Designing a nanobody against phosphopantetheine adenylyltransferase

The target is phosphopantetheine adenylyltransferase, an enzyme of coenzyme A biosynthesis, and the binder is a nanobody of 120 residues. Numbering runs sequentially along each chain and follows no antibody scheme.

Target sequence: MKHLAIYPGSFDPLTKGHLDILQRSLGLFDKVIIAIAVNSNKSTLFSIEERLGFIREVTKGMKGLEIDTFQGLTVDYCNKVGANSIIRGLRAVTDFDYEYAISLMNKKLAPNVETVFLMSSGEYSFISSTIVKEVARHGRDVSNQVPEIVSKALLKKLSQ

Starting nanobody: QVQLQESGGGLVQAGGSLRLSCAASGSGFFVMDNGWYRQAPGKQRELVAHSISGVRTFYADSVKGRFTISRDNAKNTVYLQMNSLKPEDTAVYYCNAQILMLTLGDDDYWGQGTQVTVSS

In silico complex, binder last:
Amino acid sequence: MKHLAIYPGSFDPLTKGHLDILQRSLGLFDKVIIAIAVNSNKSTLFSIEERLGFIREVTKGMKGLEIDTFQGLTVDYCNKVGANSIIRGLRAVTDFDYEYAISLMNKKLAPNVETVFLMSSGEYSFISSTIVKEVARHGRDVSNQVPEIVSKALLKKLSQ
Amino acid sequence: QVQLQESGGGLVQAGGSLRLSCAASGSGFFVMDNGWYRQAPGKQRELVAHSISGVRTFYADSVKGRFTISRDNAKNTVYLQMNSLKPEDTAVYYCNAQILMLTLGDDDYWGQGTQVTVSS
């Protein structure tokens, strides 16, 4: 029996890079919870409900998936829902230094939770949420970087 | 929490140089990506330079060969070296950072801007 994994992030917005990691993780675990990490001290481009809506639409029909939100430490959420694994995507070696430091801290706080790294595919390693937002602000199509529902929502919110 | 502060702007003659700095202050975070954007009077904000993970850089065509983005991770500071400045470079320059929190959330942060004025 495979374990329950958490795929945490802000997903503001969900990108094709996020979706790639999620789809690959569903092949490795019995269940994955994609979970929005809520930072109440930061306003976001999309509301929590908007981001949940994007995730629900894009993942319609995927098996072994749940969608949730949480505040605070990811490992506390893992213990709350009975998850043994945290999934992280890695874009570059320099990101690994930071991700490794966080994984060591999380292992100390919750020894029963492992961090699993999946390497971003080359075609998605250049996705930057900041650049996507700025391109959409100029009225340009970003559907090669984000799901179509997200691309339309970005244009509606930013280019008007 | 996390705050970005630009510095180094000012008045310079065409052909001159300036170095902009953007310092990230606060605790409990890592700086993943950095960018410099600018907005001239009556124009939309535009990308100047962007660095993904400190290893992959992109420049607007109008600044290629003249501007260089760099960073000092020990100081949580990103720089924009601007050489061979032109009157067309006159704008408010904003820094951007994508910040990874220890809670594994990640978000964009923007500075308040610094004025660069290039006289002919």

The site on the target spans helices, strands and loops. The nanobody's CDR1 lies against the target's Arg91, Asp95, Tyr98 and Ile102, and CDR2 meets Thr94 and the stretch from Phe126 to Ile131. CDR3 reaches Pro8, Ser10, Lys42, Thr74 and Arg88, while the framework touches Glu134 and His138.

Every structure and outcome here is a computed prediction, untested by experiment. Each trial alters the baseline, which is the best design so far and initially the starting nanobody.

Trial 1. What is the verdict on V31Y/L104K: a help, a hindrance, or neither?

Result: A large predicted hindrance, so the baseline stays. The variant has no reliable bound pose. In the baseline, Val31 of CDR1 only grazes the target's Tyr98, whereas Leu104 of CDR3 nestles among the target's Pro8, Thr74, Ile86, Arg88 and Ile102. Lysine would put a positive charge into that largely nonpolar setting, beside an arginine. This is a plausible cause, although the bulkier Tyr31 may contribute.

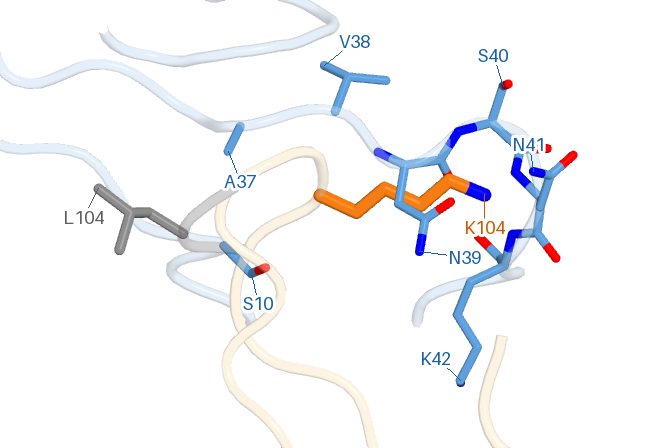
L104K, laid onto the baseline pose, with the old side chain in gray, the new one in orange and target residues including Ser10, Ala37, Asn39 and Lys42 in blue. These views use one predicted model apiece and draw its polar contacts as dashes; the text follows the consensus of the predictions, so the two can differ.

Trial 2. Does V55Q leave binding intact?

Result: No, it is predicted to impair binding and is dropped. Valine and glutamine at this CDR2 position both rest against the target's Thr94. Elsewhere, the binder's Arg71 gains a hydrogen bond to the target's Tyr98, but its His50 and Leu104 lose contact with the target's Thr130 and Ile102, respectively. A compact nonpolar side chain may seat the loop better than a long polar one.

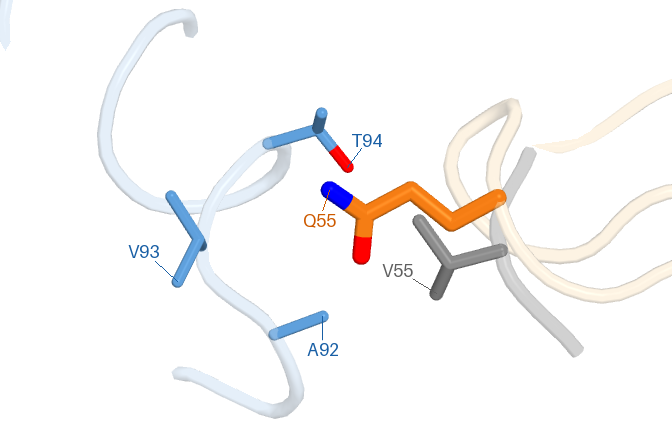
V55Q beside the target's Ala92, Val93 and Thr94.

Trial 3. Gain, loss or no change from F30L?

Result: A predicted loss, and Phe30 stays. This CDR1 ring lies against the target's Tyr98 and Ile102. Leucine keeps Tyr98 but trades Ile102 for Asp95, a poorer partner for a hydrocarbon. The binder also loses the contact from Met32 to Tyr98, and new backbone hydrogen bonds from its Gly28 and Phe29 to that tyrosine do not rescue it. An aromatic ring seems better shaped to span this patch.

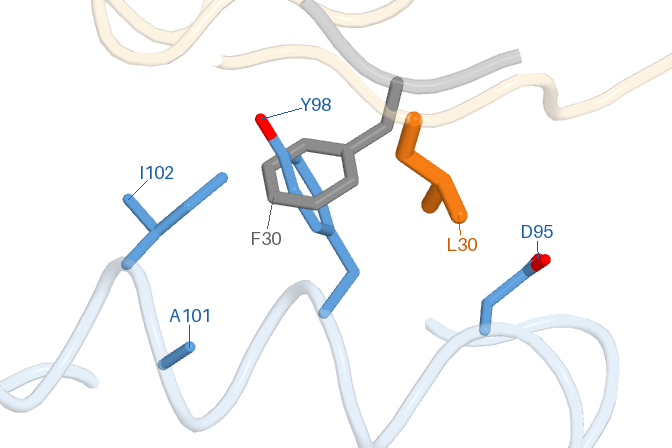
F30L with the target's Asp95, Tyr98, Ala101 and Ile102.

Trial 4. Does D33S weaken the interaction between the binder and the target?

Result: Yes, greatly, according to the prediction, and it is discarded. Asp33 in CDR1 forms a salt bridge with the target's Arg91. Serine is shorter and uncharged, and the variant cannot be placed on the target with confidence. Since this is the only change, the acidic side chain appears to be an anchor of the interface.

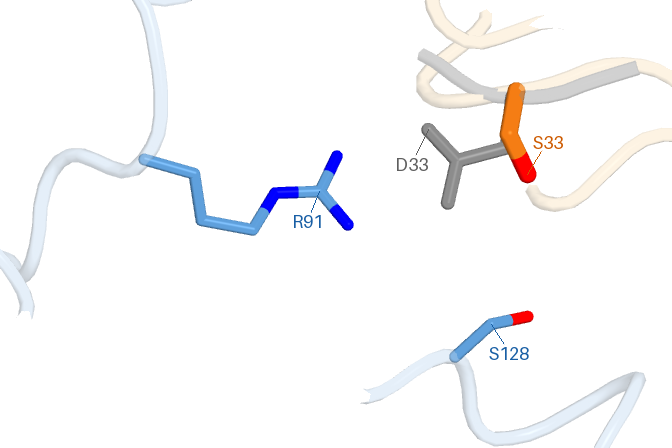
D33S, laid onto the baseline pose, near the target's Arg91 and Ser128.

Trial 5. Is G105D/D106H a help, a hindrance, or neither?

Result: A predicted hindrance, and neither change is kept. In CDR3, Gly105 brushes the target's Ser10 and Ala37, while its replacement rests on the target's Gly9. Asp106 makes two hydrogen bonds with Ser10, but histidine only skims Ser10 and the target's Arg88. The binder's Thr103 and Tyr109 also lose contact with the target's Gly72 and Lys42, respectively. The missing hydrogen bonds are a likely cost, though the two changes cannot be separated.

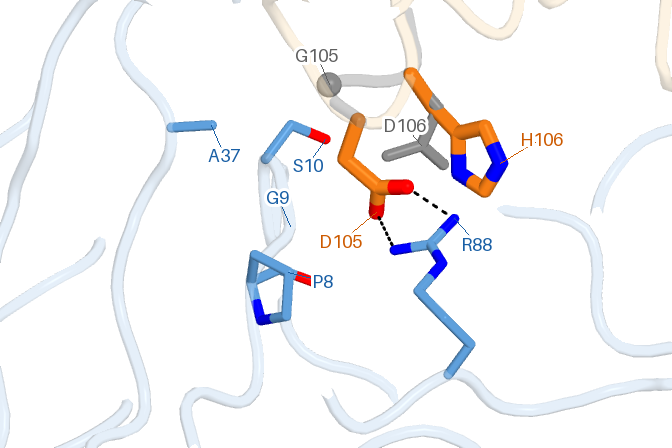
G105D/D106H among the target's Pro8, Gly9, Ser10, Ala37 and Arg88.

Trial 6. Does binding survive I52R/D107Q intact?

Result: No, predicted binding is severely impaired, and the baseline stands. No dependable pose emerges. Ile52 in CDR2 normally sits against the target's Phe126 and Ser128, and Asp107 in CDR3 against the target's Lys42. Arginine may be too long and too charged for the isoleucine's place, while glutamine removes a negative charge from beside a lysine. Either could be responsible.

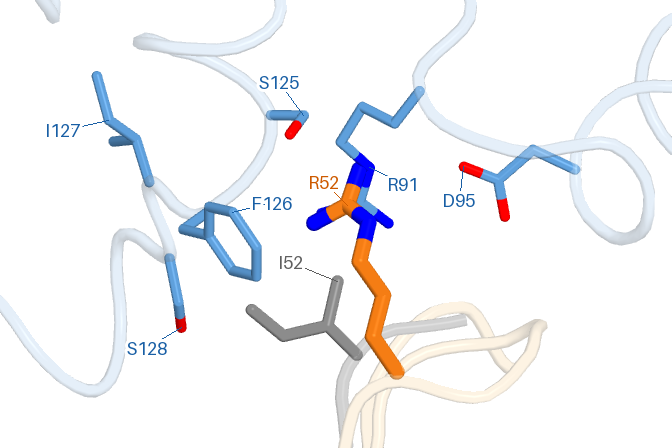
I52R, laid onto the baseline pose, with the target's Arg91, Asp95, Phe126 and Ser128.

Trial 7. Does S53K/Y109N bring a gain, a loss or no change?

Result: A large predicted loss, so both changes are dropped. The model finds no convincing complex. Ser53 in CDR2 hydrogen-bonds to the target's Arg91 and Asp95, and through its backbone to Thr94. A long lysine is unlikely to fit this close network and would bring like charges together at Arg91. Asparagine also removes the CDR3 ring that leans on the target's Lys42, so the blame may be shared.

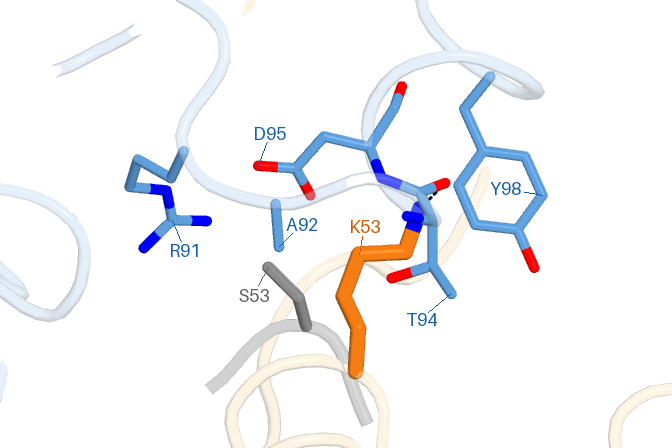
S53K with the target's Arg91, Thr94, Asp95 and Tyr98.

Trial 8. Does L100M/L102A weaken the interaction?

Result: Yes, the modelled interaction weakens sharply, and both CDR3 leucines stay. Met100 touches the target's Ile102 as Leu100 does. The binder's Leu102 covers the target's Ile102 and Met105, but alanine reaches only Met105. Further along the loop, Thr103 loses the target's Gly72 and Thr74, and Leu104 loses Pro8. Reduced hydrophobic bulk may unsettle the whole loop tip, although neither change is tried alone.

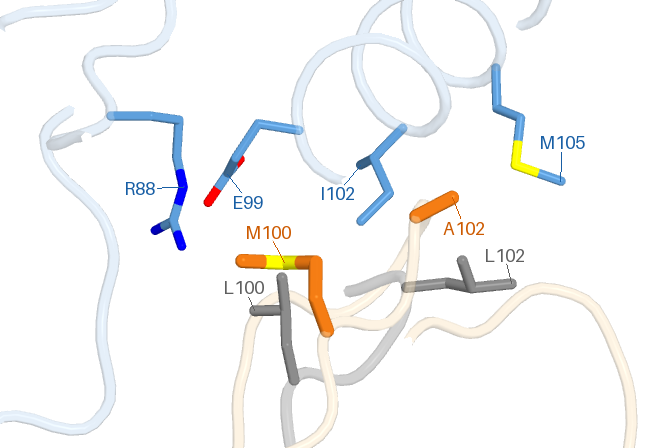
L100M/L102A with the target's Arg88, Glu99, Ile102 and Met105.

Trial 9. How does D107G rate: a help, a hindrance, or neither?

Result: A hindrance in the prediction, so Asp107 is retained. The aspartate lies against the target's Lys42, which glycine hardly reaches. Lost packing, lost charge attraction and a more flexible CDR3 could each contribute.

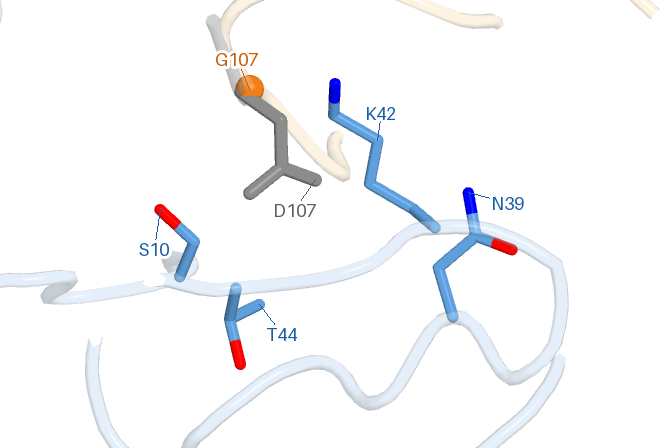
D107G near the target's Ser10, Asn39, Lys42 and Thr44.

Trial 10. Does R56Y/D106H leave binding intact?

Result: No, computed binding suffers, and the pair is set aside. Tyrosine in CDR2 rests on the target's Phe126 just as Arg56 does, so the ring adds no new partner. His106 in CDR3 keeps the hydrogen bond from its own backbone to the target's Ser10, but lacks the one aspartate makes to that serine's backbone. This echoes trial 5 and suggests that aspartate fits better, without isolating its effect.

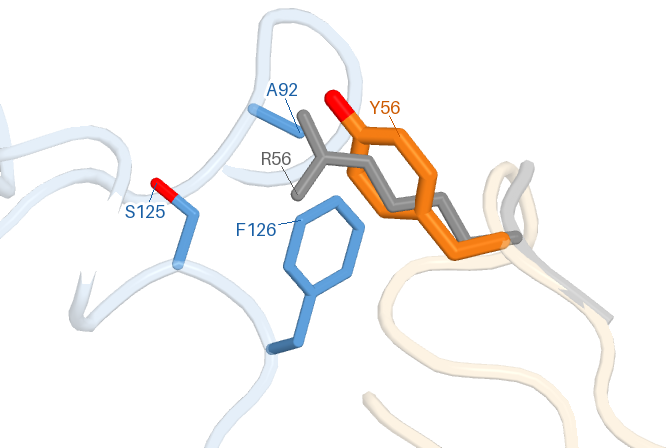
R56Y beside the target's Ala92, Ser125 and Phe126.

Trial 11. Gain, loss or no change from V31I/R56K?

Result: A predicted loss, leaving the baseline as it is. Both changes are conservative: position 31 still only grazes the target's Tyr98, and position 56 still meets the target's Phe126. In CDR3, Asp107 gains a salt bridge to the target's Lys42, while Thr103 loses the target's Gly72 and Leu104 loses Pro8 and Arg88. That looser packing may matter, but the local contacts do not explain how it arises.

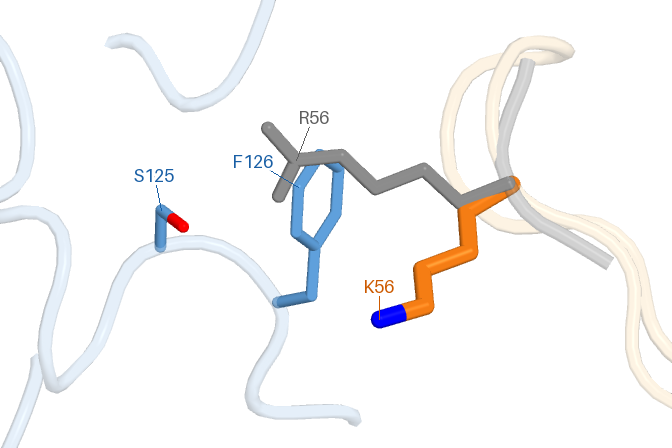
R56K beside the target's Ser125 and Phe126.

Trial 12. Does F30Y/S53Y weaken the interaction?

Result: Yes, it is predicted to weaken it greatly, and the pair is not kept. Tyr30 preserves the phenylalanine's contacts with the target's Tyr98 and Ile102 and adds Ala101. Tyr53 lies against the target's Thr94 and Asp95 and hydrogen-bonds to Glu99, but gives up the serine's hydrogen bonds to Arg91, Thr94 and Asp95. That lost network makes position 53 the likelier source of harm.

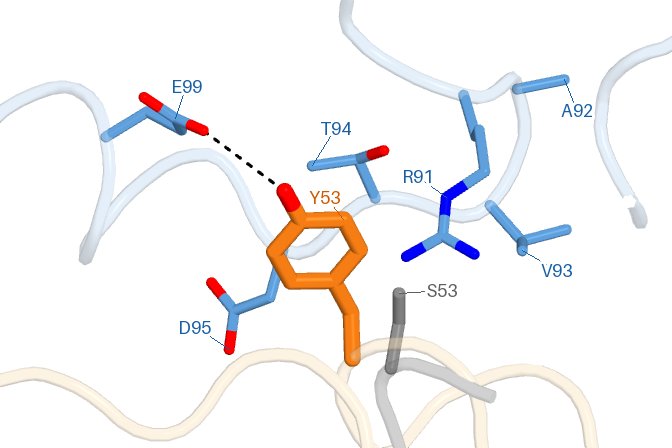
S53Y with the target's Arg91, Thr94, Asp95 and Glu99.

Trial 13. What is the verdict on M32K: a help, a hindrance, or neither?

Result: A predicted help, and the variant becomes the baseline. Met32 in CDR1 touches the target's Asp95 and Tyr98. Lysine keeps Tyr98, presumably through its hydrocarbon stem, but sits near the like charge of the target's Arg91. Elsewhere, the binder's Leu47 and Asp108 gain packing against the target's Ile131 and Thr130, respectively. The binder's Tyr37 and His50 lose Thr130, and its Leu102 loses the target's Ile102. These mixed contacts do not explain the improvement.

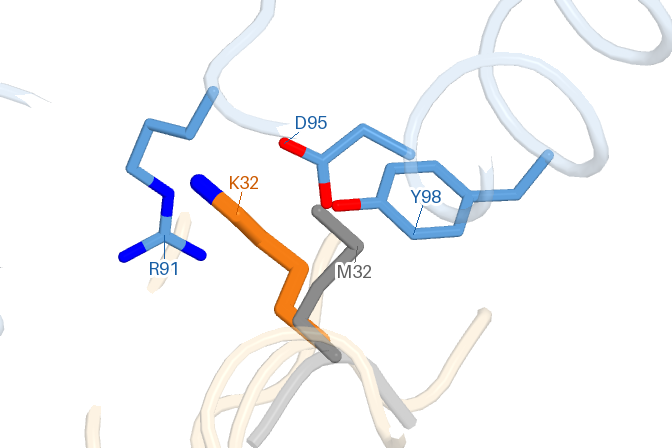
M32K with the target's Arg91, Asp95 and Tyr98.

Trial 14. Is binding left intact by T103S?

Result: Yes, predicted binding is essentially untouched, and the baseline keeps Thr103. Serine gives up this CDR3 residue's contact with the target's Gly72 but preserves its backbone hydrogen bond to the target's Thr74. The threonine's methyl group apparently contributes little.

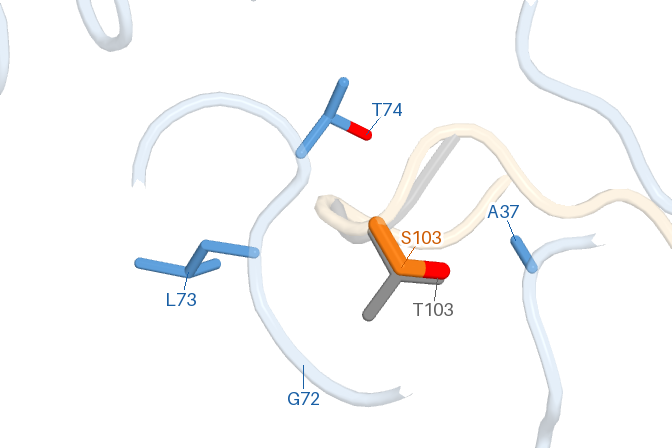
T103S near the target's Ala37, Gly72, Leu73 and Thr74.

Trial 15. Does F30Y/G105S bring a gain, a loss or no change?

Result: A predicted gain, and both changes join Lys32 in the baseline. Tyr30 holds the target's Tyr98 and Ile102, though it loses the Ala101 contact that Phe30 has after trial 13. Ser105 settles against the target's Ala37, which glycine only brushes. In the same loop, Leu102 regains the target's Ile102, and Asp106 and Tyr109 gain hydrogen bonds to the target's Ser10 and Asn39, respectively. Serine may steady CDR3, but the credit belongs to the pair. The outcome also supports suspecting S53Y in trial 12.

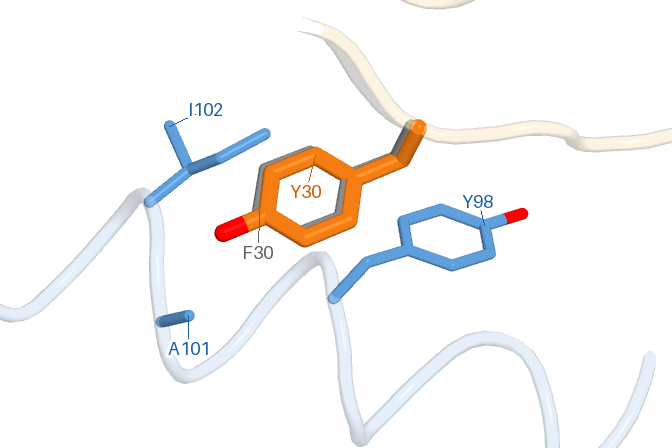
F30Y with the target's Tyr98, Ala101 and Ile102.

Trial 16. Does G54A/T103S weaken the interaction?

Result: No, the modelled interaction is essentially unaffected, and the baseline stays. Gly54 in CDR2 has no stable partner, while alanine reaches the target's Thr94. Ser103 loses the target's Gly72 and Leu73 but again keeps the backbone hydrogen bond to Thr74. The binder's Val55 and Phe58 gain contacts with the target's Phe126 and Ile131, while its His50 and Leu102 lose theirs with Ser128 and Ile102. These exchanges seem to balance.

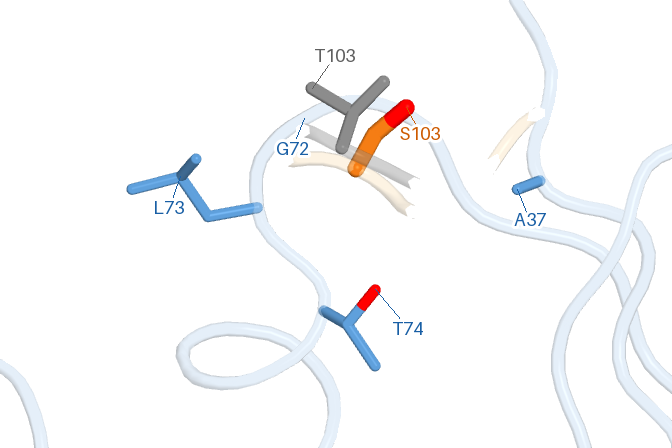
T103S alongside the target's Ala37, Gly72, Leu73 and Thr74.

The best design overall comes from trial 15 and carries F30Y/M32K/G105S. It is predicted to bind far better than the starting nanobody, with a confidently modelled interface.

Final nanobody: QVQLQESGGGLVQAGGSLRLSCAASGSGFYVKDNGWYRQAPGKQRELVAHSISGVRTFYADSVKGRFTISRDNAKNTVYLQMNSLKPEDTAVYYCNAQILMLTLSDDDYWGQGTQVTVSS

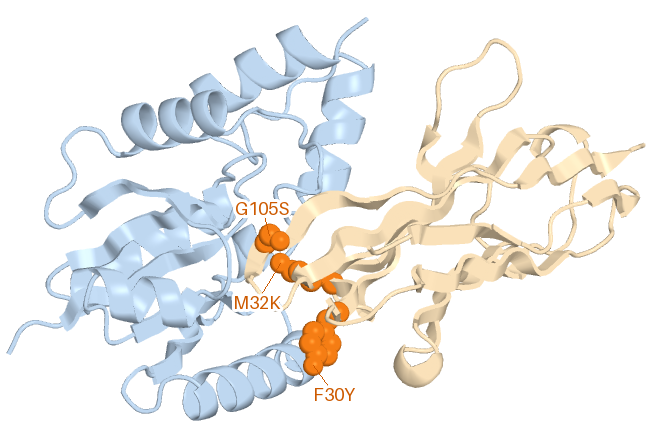
The whole final complex, with the target in pale blue, the binder in pale orange and the side chains that differ from the start as orange spheres.

Against this target, the predictions favor an aspartate at binder position 33 to pair with the target's Arg91, and an aromatic ring at 30 to cover the target's Tyr98 and Ile102. Lysine is preferred to methionine at 32, for unclear reasons. In CDR2 they favor a compact valine at 55 and, on the evidence of paired changes, a small hydrogen-bonding serine at 53, with Ile52 and Arg56 left against the target's Phe126.

In CDR3, the favored design keeps leucines at 100, 102 and 104 around the target's Ile102, a serine at 105 against Ala37, and aspartates at 106 and 107 facing Ser10 and Lys42. Position 103 accepts threonine or serine. The clearest things to avoid are removing the acid at 33, shrinking 107 to glycine, and placing leucine at 30 or glutamine at 55. Positive charges at 52, 53 or 104, a bulky ring at 53, alanine at 102 and histidine at 106 also look unfavorable in the predictions, though each appears only alongside another change.